Scientist: The target is the bacterial divalent-cation tolerance protein CutA.

Target sequence: MSPTASTQEVVTLLTAAPGMEEAKRIARSLVSERLAACANVIPGVLSVYWWEGQVQEEQEAMLVIKTTAAQVNALETRLVELHPYDVPELLSIPVTGGHPPYIAWVSSEVGG

Starting minibinder: GELPETYVARTQSERGFRRAYRELLRSYPGYKGSPKYEYEEYYDENGNLVTVRYATLRVEYGGRRYTVKLRLTKTENENETIRDIEVVSFEEN

Predicted structure:
């Protein structure tokens, strides 16, 4: 029997990649390694931030990654390795509810 | 235009690194695929933590195919962080 973990505790992670090819590579790796059940890749994200005294605008691609609390640490470690930036945007958001069959599906796809 | 066969950039700025890398990627129009991606890290002889990532791009340009290998290096210690981007190989296939 595997160690006890909350099979209903889903976590969403957000990260941004420099472009679609990088985002697709990251998504494919995380899903194929069973660290994530799903990763949505969203093109055309405009990032707005201060740098060198000026507001900057950059086009990026966003990933919305679904996994479980049990997998999140391993996923974060792997994502840092896969990401071309050494300080990547990486935010973890607990999921407080959702459609039960979908939640169960996420838990069933990771870890194995 | 011509595809960059060589390229070197060095910066201490994390944001400067992102910009330089993104601009380099754009200089390979239509690059495709999920290129091979390698990651390693080690301490060098001076005690700096060195993190190295390799990305491989496939580029089809002017009816020809190229494989471009990029090296992204971060070297850090308690005083500074230095970030490097380099084209380390450019090969027609």
């Amino acid at each position: 029997m595997s160690p006890t973990a909350s099979t209903q505790e889903v976590v969403t992670l957000l990260t941004a990649a420099p472009g679609m090819e990088e985002a697709k590579r990251i998504a494919r790796s995380l899903v194929s390694e069973r660290l994530a059940a799903c990763a949505n890749v969203i093109p055309g994200v405009l990032s707005v931030y201060w740098w060198e005294g000026q507001v900057q605008e950059e086009q990026e691609a966003m990933l919305v990654i679904k996994t479980t609390a049990a997998q999140v640490n391993a996923l974060e470690t792997r994502l840092v390795e896969l990401h071309p930036y050494d300080v990547p945007e990486l935010l973890s958001i607990p999921v407080t509810g959702g459609h039960p069959p979908y939640i169960a599906w996420v838990s069933s796809e990771v870890g194995g | 235009g011509e595809l960059p066969e060589t390229y070197v950039a060095r910066t201490q700025s994390e944001r400067g690194f992102r910009r330089a890398y993104r601009e380099l990627l754009r200089s390979y129009p239509g690059y495709k695929g999920s290129p091979k991606y390698e990651y390693e890290e080690y301490y060098d002889e001076n005690g700096n933590l060195v993190t190295v990532r390799y990305a491989t791009l496939r580029v089809e340009y002017g009816g020809r195919r190229y494989t471009v290998k990029l090296r992204l290096t971060k070297t850090e210690n308690e005083n500074e962080t230095i970030r490097d981007i380099e084209v380390v190989s450019f090969e027609e296939n």

All structures and binding outcomes here are predictions, with no measurements behind them.

What does the first trial, G33→F in a binder loop, do?

Colleague: It is computed to be favorable and becomes the baseline. Glycine's backbone hydrogen bond to target E21 gives way to a ring lying against target E21, E22 and R25, probably covering their aliphatic stems. Binder Y21 also gains a hydrogen bond to target E22, while binder Y31 loses E22 and binder L25 leaves target P18.

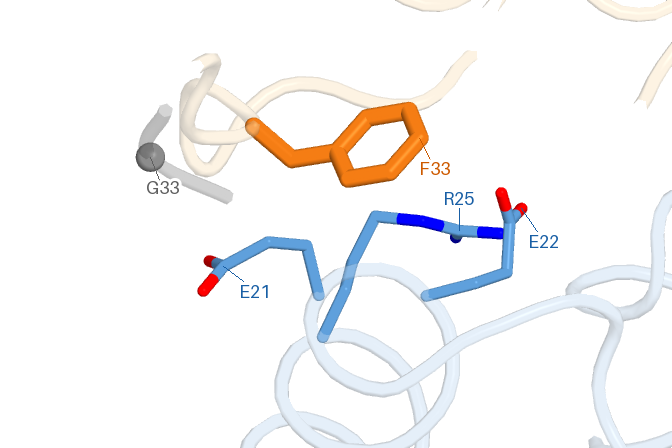
G33→F beside target E21, E22 and R25, with the old residue gray, the new orange and the target blue. Here and below, any dashes link polar atoms that lie close in one sampled model; only those that persist from model to model count as bonds in the text.

Scientist: What about Y31→W + K74→P?

Colleague: The pair is computed to be strongly unfavorable, with no reliable binding arrangement. In the baseline, binder Y31 rests on target E21, and binder K74 forms a salt bridge with target D86. Proline removes that charge and may distort the strand, though the bulkier tryptophan could also contribute.

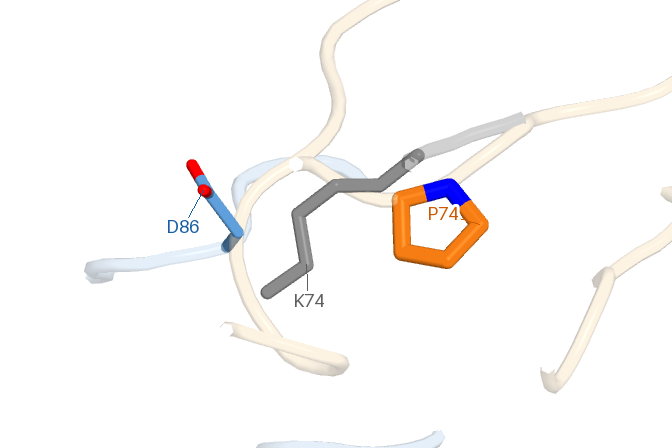
K74→P near target D86.

Scientist: And R19→H + R22→K + L72→N?

Colleague: This is also computed to be very unfavorable, leaving the binder's placement uncertain. On the binder's helix, R19 contacts target W51, while R22 pairs with target E58 and hydrogen-bonds to target Y85. Binder L72 meets target P84. Lysine may not reproduce arginine's bonding geometry, and the other replacements sacrifice reach or hydrophobic surface.

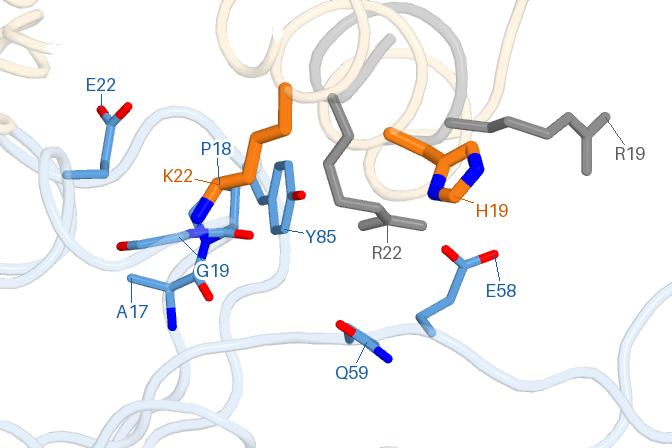
R22→K + R19→H with target P18, E58 and Y85.

Scientist: How does R19→Q + R22→Y fare?

Colleague: It is computed to be highly unfavorable, and no convincing complex emerges. Both helix positions lose their positive charge, and tyrosine cannot keep the salt bridge to target E58, a plausible but unisolated cause.

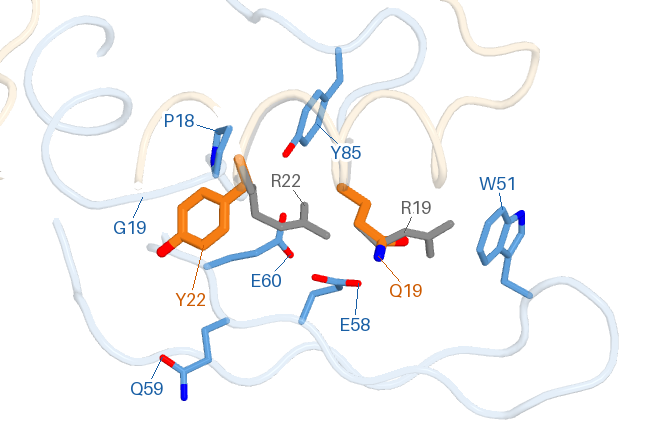
R22→Y + R19→Q with target W51, E58, E60 and Y85.

Scientist: What happens with F17→Y + Y31→F?

Colleague: Together they are computed to be favorable, and both enter the baseline. On the helix, binder Y17 stays against target Y85 and adds a hydrogen bond to the backbone of target P84. Binder F31 still covers target E21, and binder E14 gains a hydrogen bond to target V87's backbone. The added bonds may explain the gain.

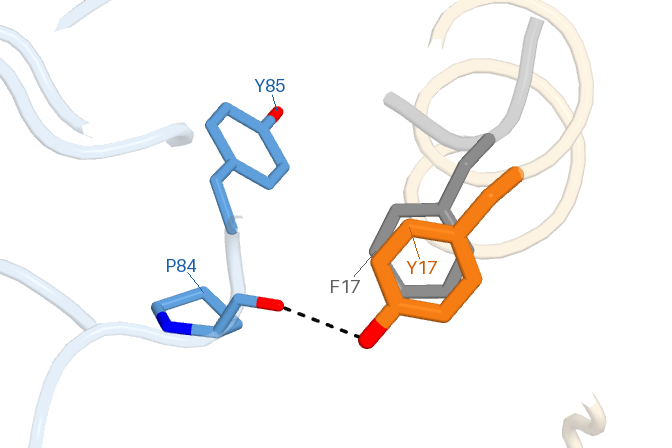
F17→Y beside target P84 and Y85.

Scientist: From there, what of E14→K + K74→N?

Colleague: That trial is computed to be severely unfavorable, without a dependable pose. Binder E14 sits near the like charge of target D86, yet hydrogen-bonds to the backbone of D86 and V87. Lysine would probably disrupt those bonds, while asparagine at binder position 74 forfeits the salt bridge to D86.

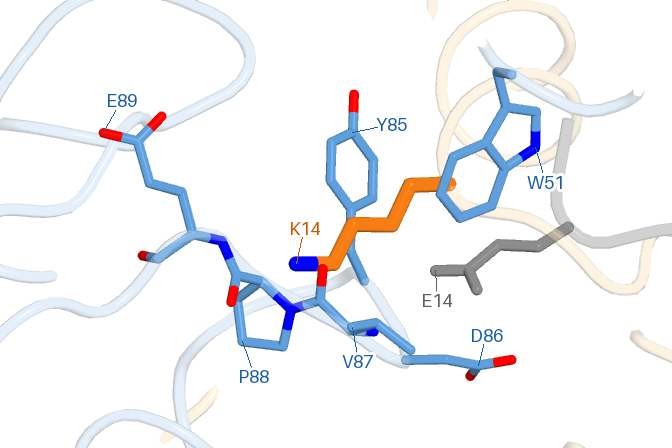
E14→K among target W51, D86 and V87.

Scientist: And F31→Y + F33→R + L57→I?

Colleague: The set is computed to be strongly unfavorable, and the docking becomes uncertain. Binder position 31 accommodates tyrosine in earlier baselines, and strand residue L57 has no lasting target contact. Suspicion therefore falls on binder R33, which trades ring packing for a positive charge near target R25.

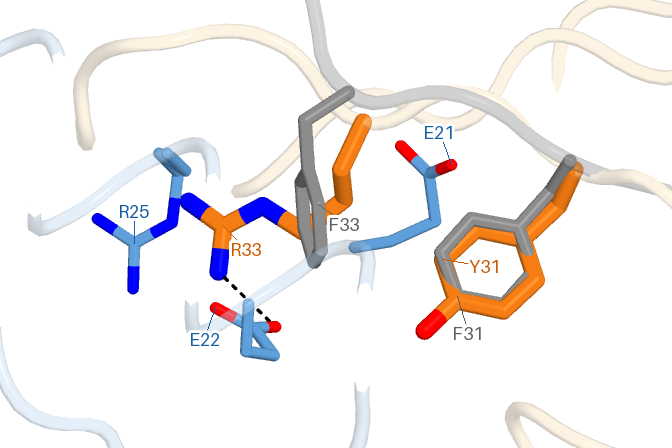
F33→R + F31→Y with target E21, E22 and R25.

Scientist: What about Y39→V + K74→E, both on binder strands?

Colleague: They are computed to be very unfavorable, yielding no trustworthy complex. Valine offers target E81 less surface than tyrosine does, and glutamate would turn the attraction to target D86 into repulsion.

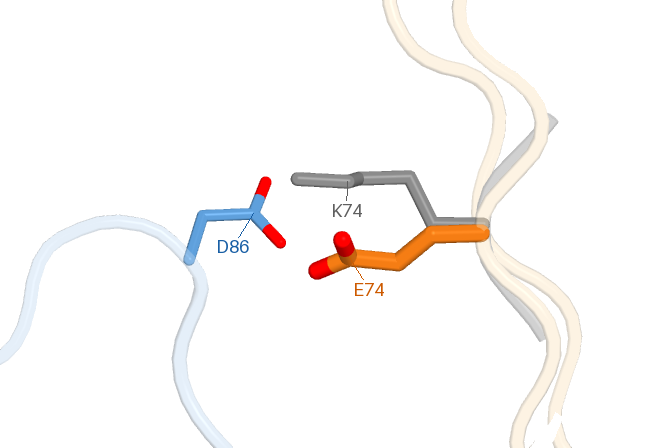
K74→E near target D86.

Scientist: How does the binder's helix take E14→Q + L25→R?

Colleague: The combination is computed to be highly unfavorable, with the binding mode unresolved. Glutamine may alter binder E14's hydrogen bonds to the target backbone at D86 and V87. Binder L25 only grazes target E22, so its contacts say little about arginine's effect.

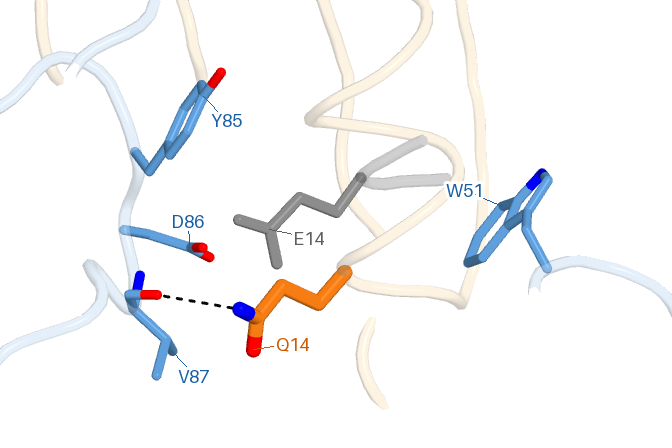
E14→Q with target W51, Y85, D86 and V87.

Scientist: And F31→Q alone?

Colleague: It is computed to be unfavorable. Phenylalanine lies against target E21, whereas glutamine hardly reaches it. Binder L72 regains contact with target P84, but that apparently does not offset losing the ring.

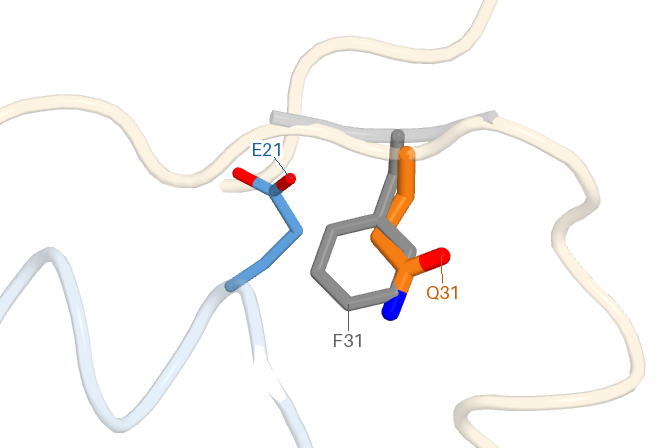
F31→Q beside target E21.

Scientist: What comes of K32→R + F33→R + Y39→R?

Colleague: These are computed to be strongly unfavorable, and the binder finds no clear placement. Binder K32 forms a salt bridge with target E21, and arginine retains its charge. The other replacements remove rings from target E21, E22, R25 and E81, which seems the likelier cost.

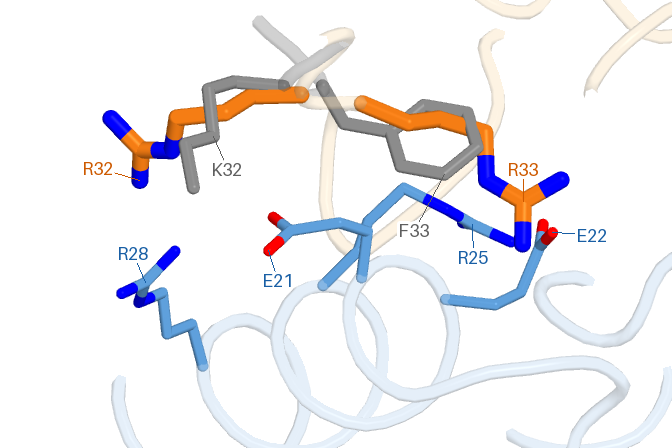
F33→R + K32→R with target E21, E22, R25 and R28.

Scientist: And K32→R + R83→Y?

Colleague: This pair is computed to be favorable and is carried forward. Binder R32 loses the salt bridge to target E21 and remains near the like charge of target K24. On a binder strand, Y83 exchanges a salt bridge with target D86 for a hydrogen bond and packing. That fit may supply the benefit, though neither replacement appears alone.

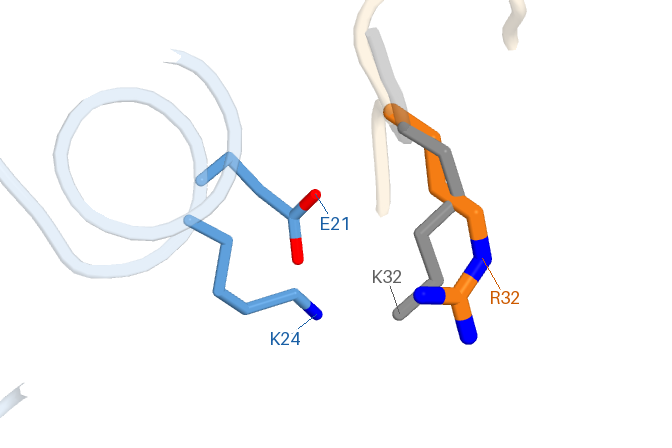
K32→R near target E21 and K24.

Scientist: What does E14→K + R53→Y + L72→M do?

Colleague: It is computed to be severely unfavorable, with no credible docking. From its strand, binder R53 hydrogen-bonds to the target backbone at V80, E81 and H83, where a helix ends. Tyrosine is unlikely to bridge those carbonyls. Changing binder E14, against target D86, and binder L72, brushing target P84, may add to the damage.

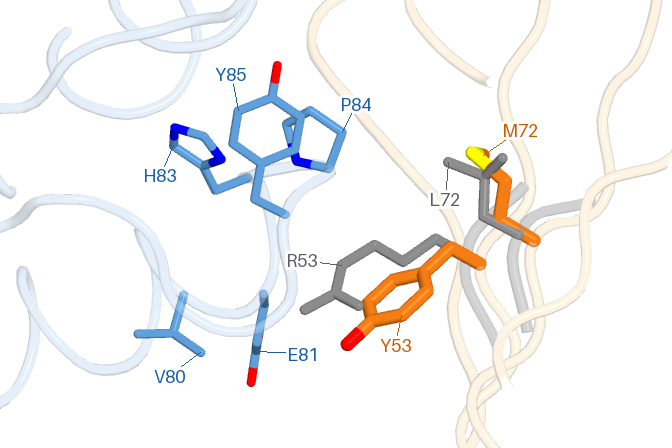
R53→Y + L72→M with target V80, E81, H83 and P84.

Scientist: How about F33→Y + R53→S + K74→R?

Colleague: Again the result is computed to be very unfavorable, and the complex is ill-defined. Tyrosine keeps a ring for target E21, E22 and R25, and arginine keeps a charge for target D86. Serine looks too short for binder R53's bonds to the target backbone, although the conservative replacements are not cleared.

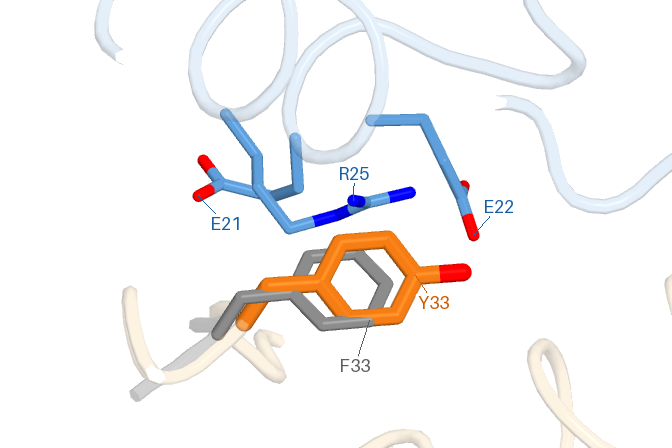
F33→Y beside target E21, E22 and R25.

Scientist: And Y39→R by itself?

Colleague: That replacement is computed to be unfavorable. Both side chains lie against target E81, so the contacts do not explain the difference. Despite the opposite charges, no salt bridge appears.

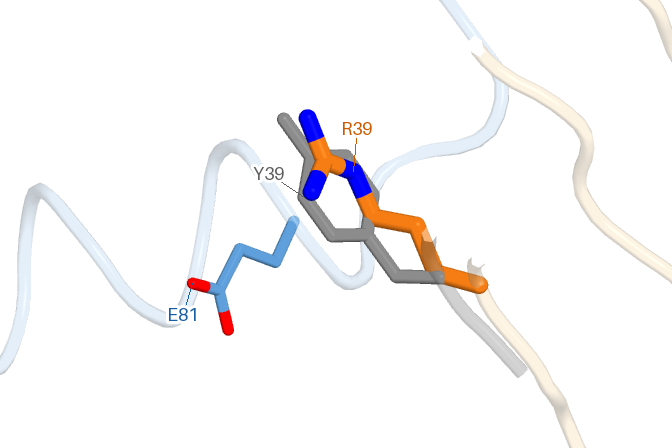
Y39→R beside target E81.

Scientist: What of R18→V + F33→Y?

Colleague: They are computed to be highly unfavorable, with no settled pose. Binder R18 lies on target Y85 and hydrogen-bonds to target V87's backbone. Valine's side chain cannot make that bond and suits helices less well. F33→Y recurs here, so its hydroxyl near target E21, E22 and R25 could also be costly.

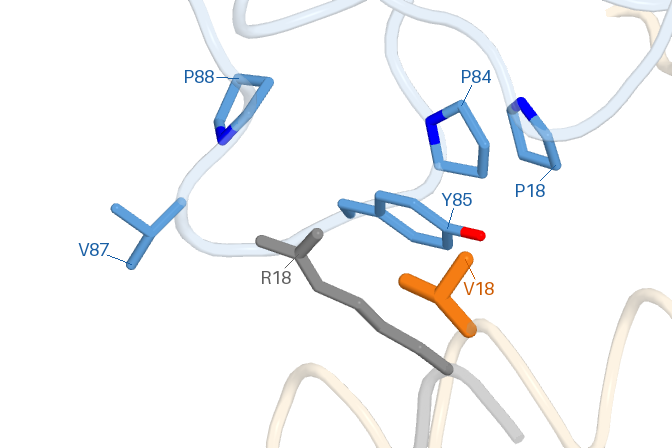
R18→V with target Y85 and V87.

Scientist: And Y37→F + A55→L + N79→E?

Colleague: This trial is computed to be favorable, and all three join the baseline. Without its hydroxyl, the ring at binder strand position 37 shifts from target R25 and L82 to R78, E81 and L82. Binder L55 newly brushes target R25, while binder loop position 79 still lacks a steady contact. Better packing along the target helix may outweigh binder R15 and R19 leaving target Y49 and W51, respectively.

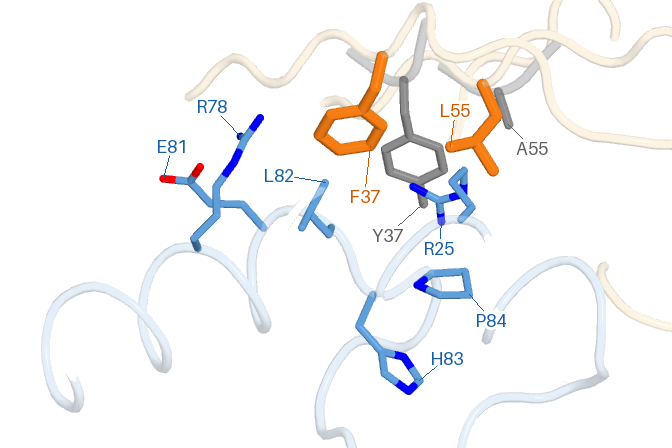
Y37→F + A55→L with target R25, R78, E81 and L82.

Scientist: Which design is best overall?

Colleague: This baseline, computed to be far more favorable than the start. It carries F17→Y + Y31→F + K32→R + G33→F + Y37→F + A55→L + N79→E + R83→Y.

Final sequence: GELPETYVARTQSERGYRRAYRELLRSYPGFRFSPKFEYEEYYDENGNLVTVRYLTLRVEYGGRRYTVKLRLTKTENEEETIYDIEVVSFEEN

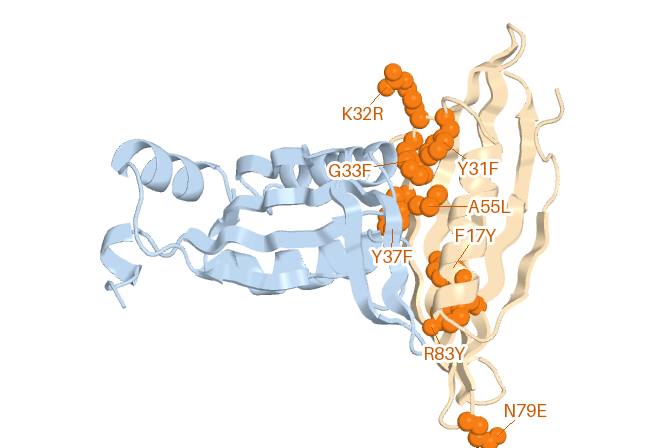
The final complex, with the target pale blue, the binder pale orange and changed side chains as orange spheres.

Scientist: So what does CutA want from a binder?

Colleague: The predictions favor aromatic rings against its charged helices: binder F31 and F33 around target E21, and binder F37 and Y39 around target E81. Single replacements support this at positions 31, 33 and 39.

Elsewhere they favor well-placed polar groups. Binder E14, Y17, R18 and R53 hydrogen-bond to the target backbone between V80 and V87, binder R22 pairs with target E58 and E60, and binder K74 and Y83 engage target D86. This evidence comes from combined replacements, so individual contributions are less certain.

The predictions argue against shortening those arginines, removing the charge at binder position 14 or 74, or trading a packed ring for arginine merely because a target glutamate is nearby.